Changing a nanobody against topoisomerase II, step by step

The target is topoisomerase II from Gammaproteobacteria, possibly just one domain of it: MSQIDIIEGLVSVLLDFTAELSERDDAAMDLGEFDDERALSALYQVANNHTEDETLAASCGESIAQIWLRRATCDEQILETLHPSASSEVLALVRSKNRDILPSSK

The starting nanobody, numbered sequentially along its chain, is: QVQLVESGGALVQPGGSLRLSCAASGFTVSKYYMRWYRQAPGKEREWVAGMEGIRGRTSYEDSVKGRFTISRDDARNTVYLQMNSLKPEDTAVYYCNVLVYENYWGQGTQVTVSS

Co-folded model of the target and the binder:
């Protein structure tokens, strides 16, 4: 299977509200391994839903952080609008792995 | 180019009602998680309400549940916030927001709840 087929399959699972939460969570974690705009956009759609399951939101945050760390970027405006569980995971991982990319306000 | 334009903010008495509108262009509102935020003087911007794109499920911050309703008109590409039983604590600038590949915000519309 091509990387495109893999990413599209994972996105389909993550965005499928009828799938089991554990399957969606696994898809969220797997998408973090790709540097791909479709992967990132799907993670954003779930992570910015403020009533999403706390565990799933956190897993999306972890994957967002992995992608951002590989890109050496940290978007403060996106962080401010994520589900709290997602933004907490992003901050924790970025602080742990490369705090130099955090907003320069501190 | 993505653009969000809020309107409908006004001065109202406690217990009153207002309906805010968010006219969107450059994307289809029914495909994205649309949100309302508000910012009171001296406070950080806070999430108020959201509406899922495809499924349309709505969600609300605890202090507005039962009083505020988010809705949309797909033909007009417009999102609404119906605010009932308004309290002085609801006084803020209200913003419409969408996250696509980056966050987009409207200019905001002022809501003032005062006797």
């Amino acid at each position: 299977m091509s990387q495109i087929d893999i990413i599209e399959g994972l996105v389909s699972v993550l965005l499928d509200f009828t799938a089991e939460l554990s399957e969606r969570d696994d898809a969220a974690m797997d998408l973090g391994e790709f540097d791909d705009e479709r992967a990132l956009s799907a993670l954003y759609q779930v992570a910015n839903n403020h009533t999403e399951d706390e565990t799933l939101a956190a897993s999306c945050g972890e994957s967002i952080a992995q992608i951002w760390l590989r890109r050496a970027t940290c978007d403060e405006q996106i962080l401010e609008t994520l589900h709290p569980s997602a933004s907490s995971e992003v901050l924790a991982l970025v602080r742990s792995k490369n705090r130099d990319i955090l907003p320069s306000s501190k | 180019q993505v653009q969000l334009v809020e309107s409908g903010g006004a001065l109202v008495q406690p217990g009153g009602s207002l309906r805010l509108s968010c006219a969107a262009s450059g994307f289809t509102v029914s495909k994205y998680y649309m949100r309302w935020y508000r910012q009171a003087p001296g406070k950080e911007r806070e999430w108020v309400a959201g509406m899922e794109g495809i499924r349309g499920r709505t969600s609300y911050e605890d202090s507005v549940k039962g009083r505020f309703t988010i809705s949309r008109d797909d033909a007009r590409n417009t999102v609404y916030l119906q605010m009932n039983s308004l309290k002085p604590e609801d006084t803020a600038v209200y913003y419409c927001n969408v996250l696509v590949y980056e966050n987009y915000w409207g200019q905001g519309t002022q809501v003032t709840v005062s006797s």

All structures and effects on binding described here were computed, not measured.

The first step was V100I+E102Y, both in CDR3, and with it the binder improved in predicted binding. V100 had only grazed the target's S41 and Y44, whereas I100 hydrogen-bonded to S41 through its backbone. Position 102 went from brushing target I78 to having no steady contact. The larger isoleucine may have settled the loop against the S41 helix, but neither change was tested alone. The pair became the baseline.

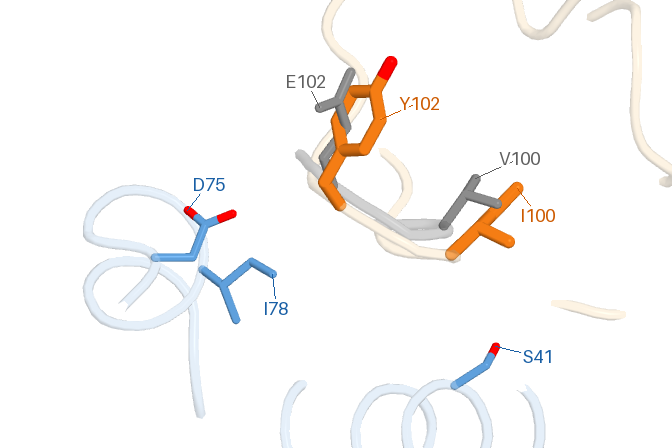
V100I+E102Y near target S41, D75 and I78, with old side chains in gray, new ones in orange and target residues in blue. In every panel, a dashed line is a polar contact in that particular model; a bond that most other predictions lack is treated as absent in the text.

Next came L99A, also in CDR3, and the predicted outcome was a large loss of affinity. L99 had packed against the target's Y44, N48 and I78, with a backbone hydrogen bond to Q45. With alanine, the binder could not be placed confidently on the target. A methyl group is probably too small to fill that largely hydrophobic space between helices. Leucine stayed.

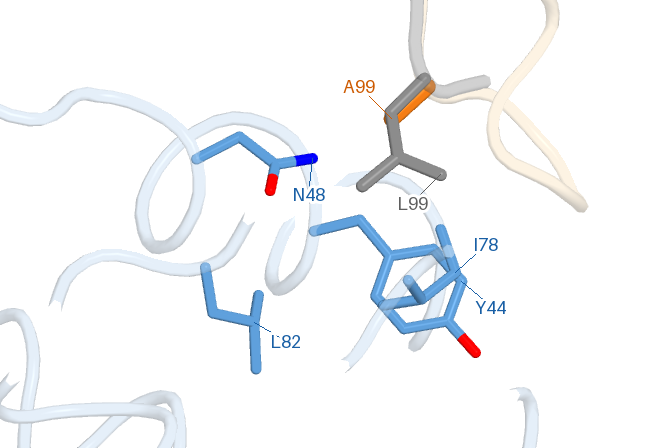
L99A beside target Y44, N48, I78 and L82.

Honestly, the R35M+S59K mutant looked far worse in the prediction. In CDR1, R35 had hydrogen-bonded to the backbones and side chains of target N48 and T81. Methionine, which has no side-chain donors, merely rested against N48. In CDR2, K59 kept serine's contact with target T51, adding packing on H50 and a hydrogen bond to its backbone. Losing arginine's network seems the likelier cause, though this step could not separate the two. Both were dropped.

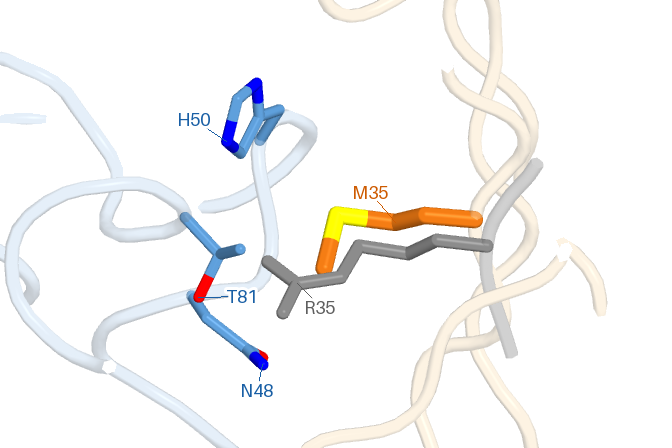
R35M with target N48, H50 and T81.

Carrying Y32R in CDR1, the binder was predicted to bind much more weakly than the baseline. Tyrosine's packing against target Q45 gave way to a hydrogen bond. Elsewhere, salt bridges appeared from binder R45 to target E80 and from binder R55 to target E52, but the backbone bonds from binder Y33 to Q45 and I100 to S41 vanished. The flat ring may have helped seat both loops in a way that a flexible arginine could not. Y32 was kept.

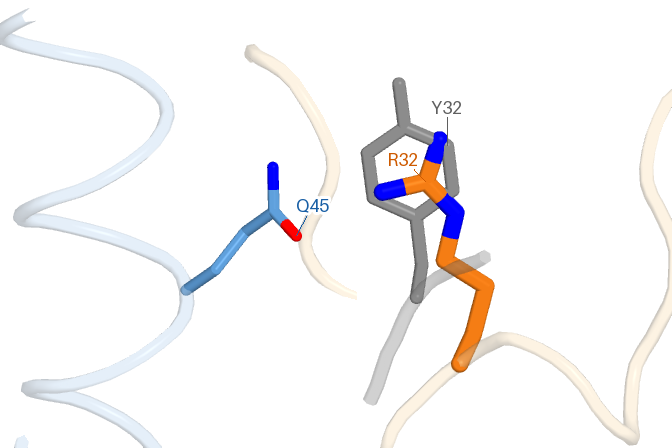
Y32R next to target Q45.

For Y33F+L99P, the prediction was a steep drop in affinity. Y33, in CDR1, had lain against target N48 and N49, and both original residues had made backbone hydrogen bonds to Q45. The variant gave no reliable complex. Proline lacks a backbone NH and constrains the loop, while phenylalanine lacks tyrosine's hydroxyl, so either could have been responsible. The baseline stood.

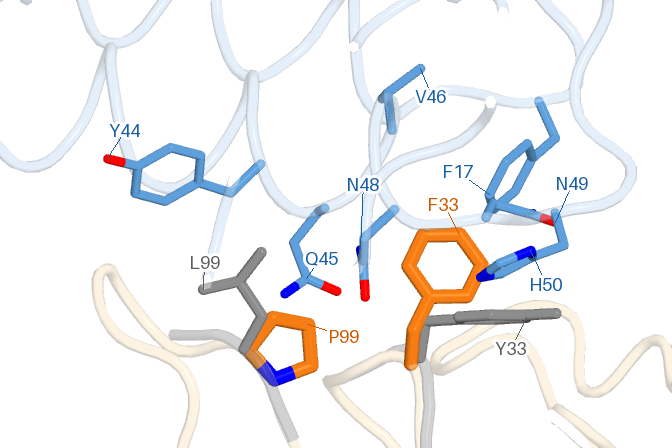
Y33F+L99P overlaid on the earlier design's pose, with target F17, Y44, Q45, V46 and N48 to H50.

The Y33H+L99I mutant looked like an improvement in modelled binding. I99 preserved leucine's contacts. H33 retained tyrosine's, and added hydrogen bonds to target N48 and the backbone of Q45, along with packing on Q45. A compact ring that can donate and accept hydrogen bonds plausibly suits these amide-rich surroundings, although the credit belongs to the pair.

The framework shifted too: binder Y37 bonded to target H50 and the T81 backbone, and W47 met T51. Meanwhile, binder R35 lost its bond to the N48 side chain, and I100 and Y101 let go of target S41. This design became the baseline.

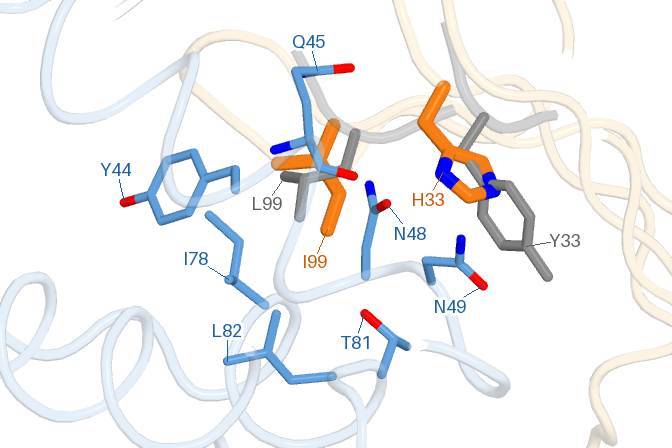
Y33H+L99I among target Y44, Q45, N48, N49, I78, T81 and L82.

With H33F+E52D, predicted binding was badly impaired. No trustworthy pose emerged. Phenylalanine cannot reproduce histidine's side-chain hydrogen bonds. The binder's E52, in CDR2, had bonded to target N49 despite lying near the like charge of the target's own E52, and the shorter aspartate might not reach as far. Either loss could have mattered, and neither change was kept.

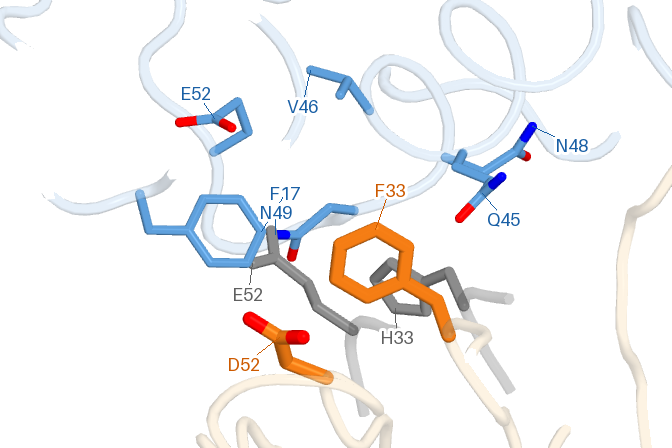
H33F+E52D with target F17, Q45, V46, N48, N49 and E52.

The next step, H33T+Y101H, brought a large predicted loss of affinity. The binder's placement again became uncertain. Threonine is polar, but perhaps too short to span target Q45, N48 and N49 as histidine had. The other change replaced a CDR3 tyrosine that had leaned against target E37. With the blame unresolved, both were discarded.

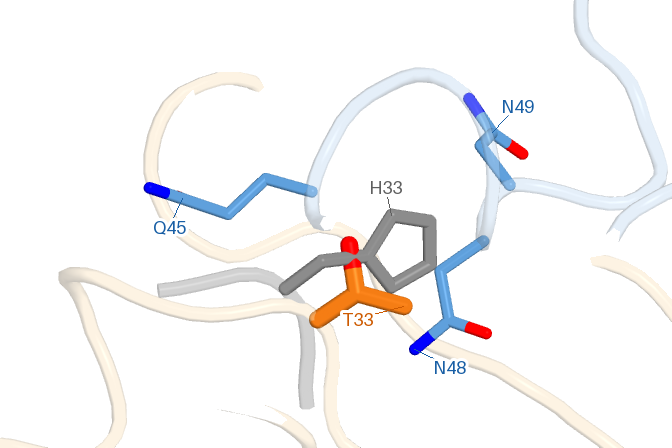
H33T near target Q45, N48 and N49.

H33R on its own looked like a big step backward in the calculations. There was no dependable complex to inspect. Arginine has plenty of hydrogen-bond donors, but it is long and charged, and probably fitted poorly where a ring had nestled against target Q45, N48 and N49. Histidine remained.

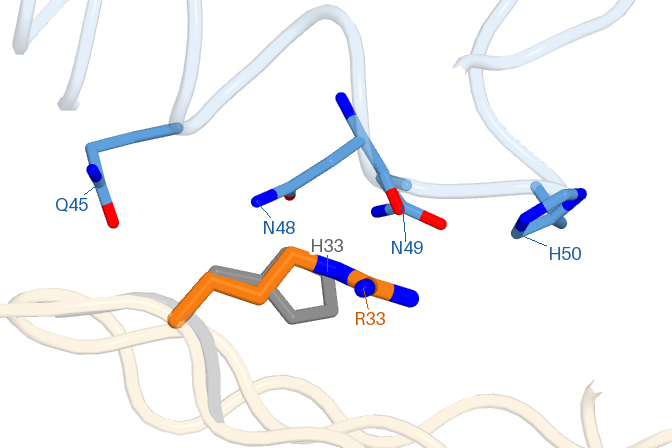
H33R overlaid on the earlier design's pose, with target Q45, N48, N49 and H50.

Carrying I100R, the binder fell far below the baseline in predicted binding. It had no convincing position on the target. I100 had made only glancing contact with target S41 and Y44, so lost contacts do not explain this. The side chain may instead help shape CDR3. The change was rejected.

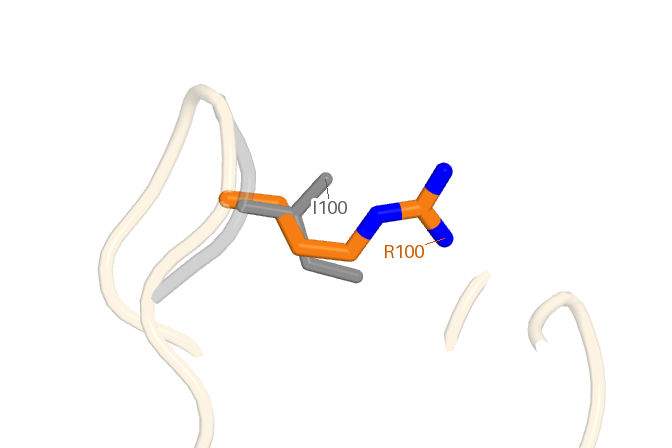
I100R overlaid on the earlier design's pose, with no target residue near enough to draw.

For I100L, the computed outcome was a severe loss of affinity. Although leucine matches isoleucine in size and is similarly hydrophobic, the pose could not be pinned down. Valine and isoleucine, which both worked here, branch at the beta carbon, while leucine and arginine do not. That branching favors an extended backbone and might support the loop's shape. I100 stayed.

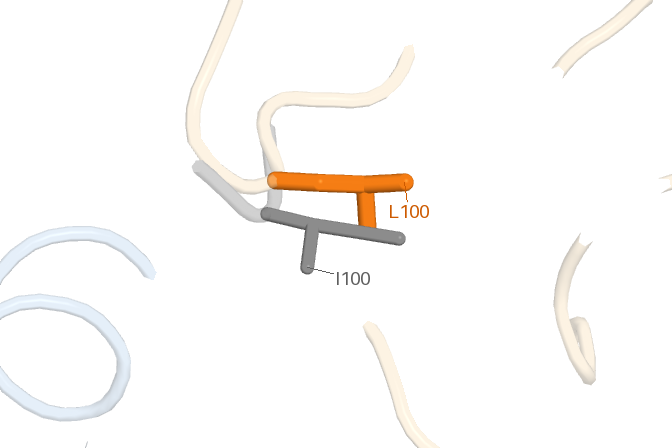
I100L, with no target residue near enough to draw.

The Y32D+Y102F mutant looked much weaker in the prediction. It yielded no credible binding arrangement. Aspartate replaced the ring lying on target Q45 with a short, charged group, while phenylalanine only removed a hydroxyl from a residue that skimmed target D75 and I78. Position 32 is the more natural suspect, though the pairing leaves that unproven. Both tyrosines were retained.

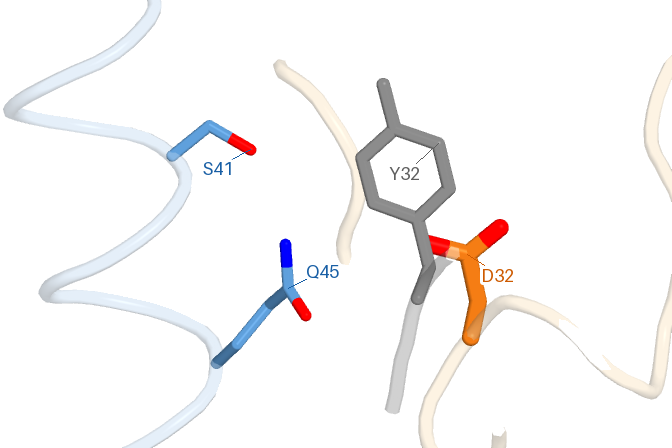
Y32D beside target S41 and Q45.

With Y32L alone, the binder was heavily impaired in modelled binding. Its orientation on the target was unresolved. Hydrophobicity by itself was apparently not enough against target Q45. Together with the arginine and aspartate results, this suggests a need for tyrosine's broad ring, and possibly its hydroxyl. The baseline was unchanged.

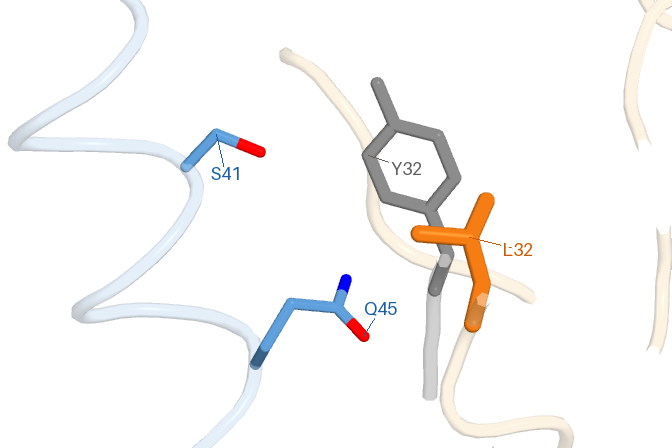
Y32L beside target S41 and Q45.

Then came R55G in CDR2, with a predicted gain of affinity. R55 had formed a salt bridge with target D16 and packed on F17 and T18, whereas glycine scarcely reached F17. Binder Y101 also lost its packing on target E37, but binder I54 now settled against target L15. Glycine's flexibility may have let the loop make that hydrophobic contact, and an exposed salt bridge is often worth little. The change joined the baseline.

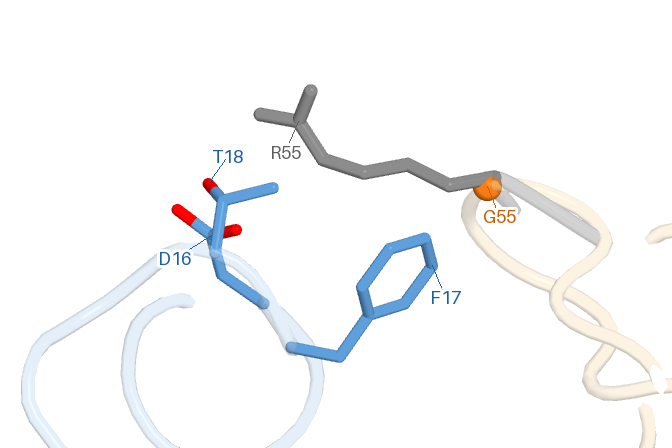
R55G near target D16, F17 and T18.

R35M, this time by itself, looked like a step backward for predicted affinity. Methionine still touched target N48, but arginine's hydrogen bonds to T81 and the N48 backbone were gone. Binder H33 also lost its hold on N48, and I99 its backbone bond to Q45, although Y101 regained target E37. Arginine therefore seems to tie two target helices to the binder and steady neighboring contacts. It was kept.

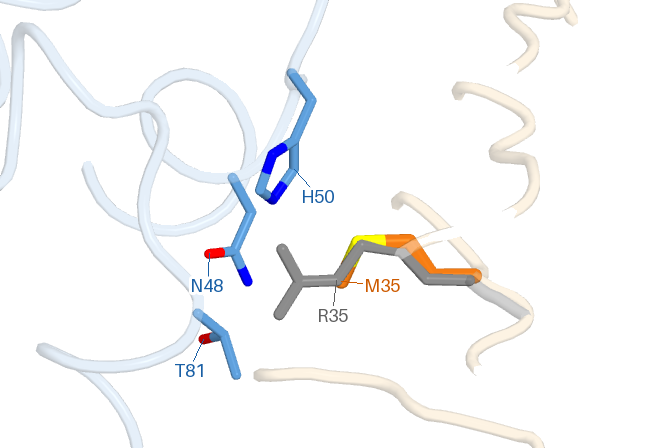
R35M with target N48, H50 and T81.

Carrying Y101L in CDR3, the binder was predicted to bind more tightly than the baseline. Tyrosine had sat loosely near target E37, D75 and I78. Leucine packed against E37, and binder I100 recovered its backbone bond to target S41, while N103 lost its packing on I78. The smaller side chain may have let the loop lie closer to the helix. This change was adopted.

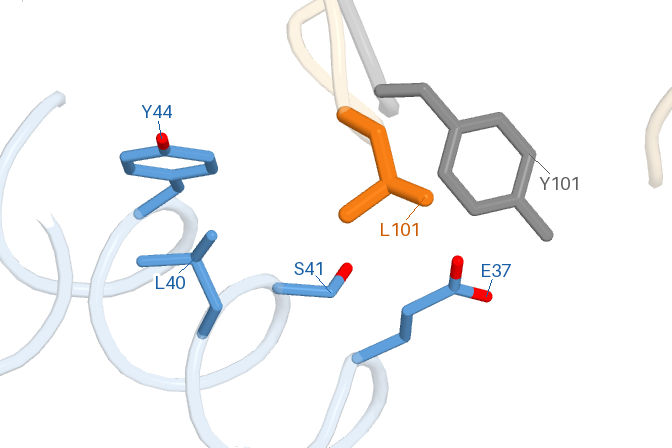
Y101L with target E37, L40, S41 and Y44.

That made the best design overall the one carrying Y33H+R55G+L99I+V100I+Y101L+E102Y. It had a confidently modelled interface and far better predicted binding than the starting nanobody.

Its sequence is: QVQLVESGGALVQPGGSLRLSCAASGFTVSKYHMRWYRQAPGKEREWVAGMEGIGGRTSYEDSVKGRFTISRDDARNTVYLQMNSLKPEDTAVYYCNVIILYNYWGQGTQVTVSS

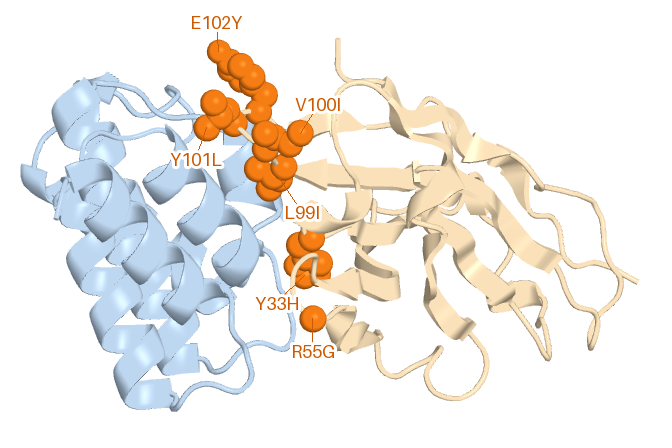
The final complex, with the target in pale blue, the binder in pale orange and side chains that differ from the start as orange spheres.

For this target, the predictions favor a binder that combines snug packing with hydrogen bonds along the stretch from S41 to H50 and the helix bearing I78 and T81. On the binder, that means tyrosine at 32 against target Q45, histidine at 33 (tyrosine also served) beside N48 and N49, and arginine at 35 bridging N48 and T81. In CDR3, they favor isoleucine or leucine at 99 against target Y44 and I78, a beta-branched residue at 100, and leucine at 101 against E37. In CDR2, glycine at 55 did better than arginine, with I54 resting on target L15. Binder Y37, W47, N103 and W105 completed the modelled contacts around target H50, T51 and T81, but were never varied.

The predictions argue against replacing the binder's Y32 or R35, shrinking 99 to alanine, or putting arginine at 33 or 100. Proline at 99 and phenylalanine or threonine at 33 are also suspect, though they were only tried alongside other changes. Even a residue that hardly meets the target deserves care: at position 100, simply swapping isoleucine for leucine sharply reduced predicted binding.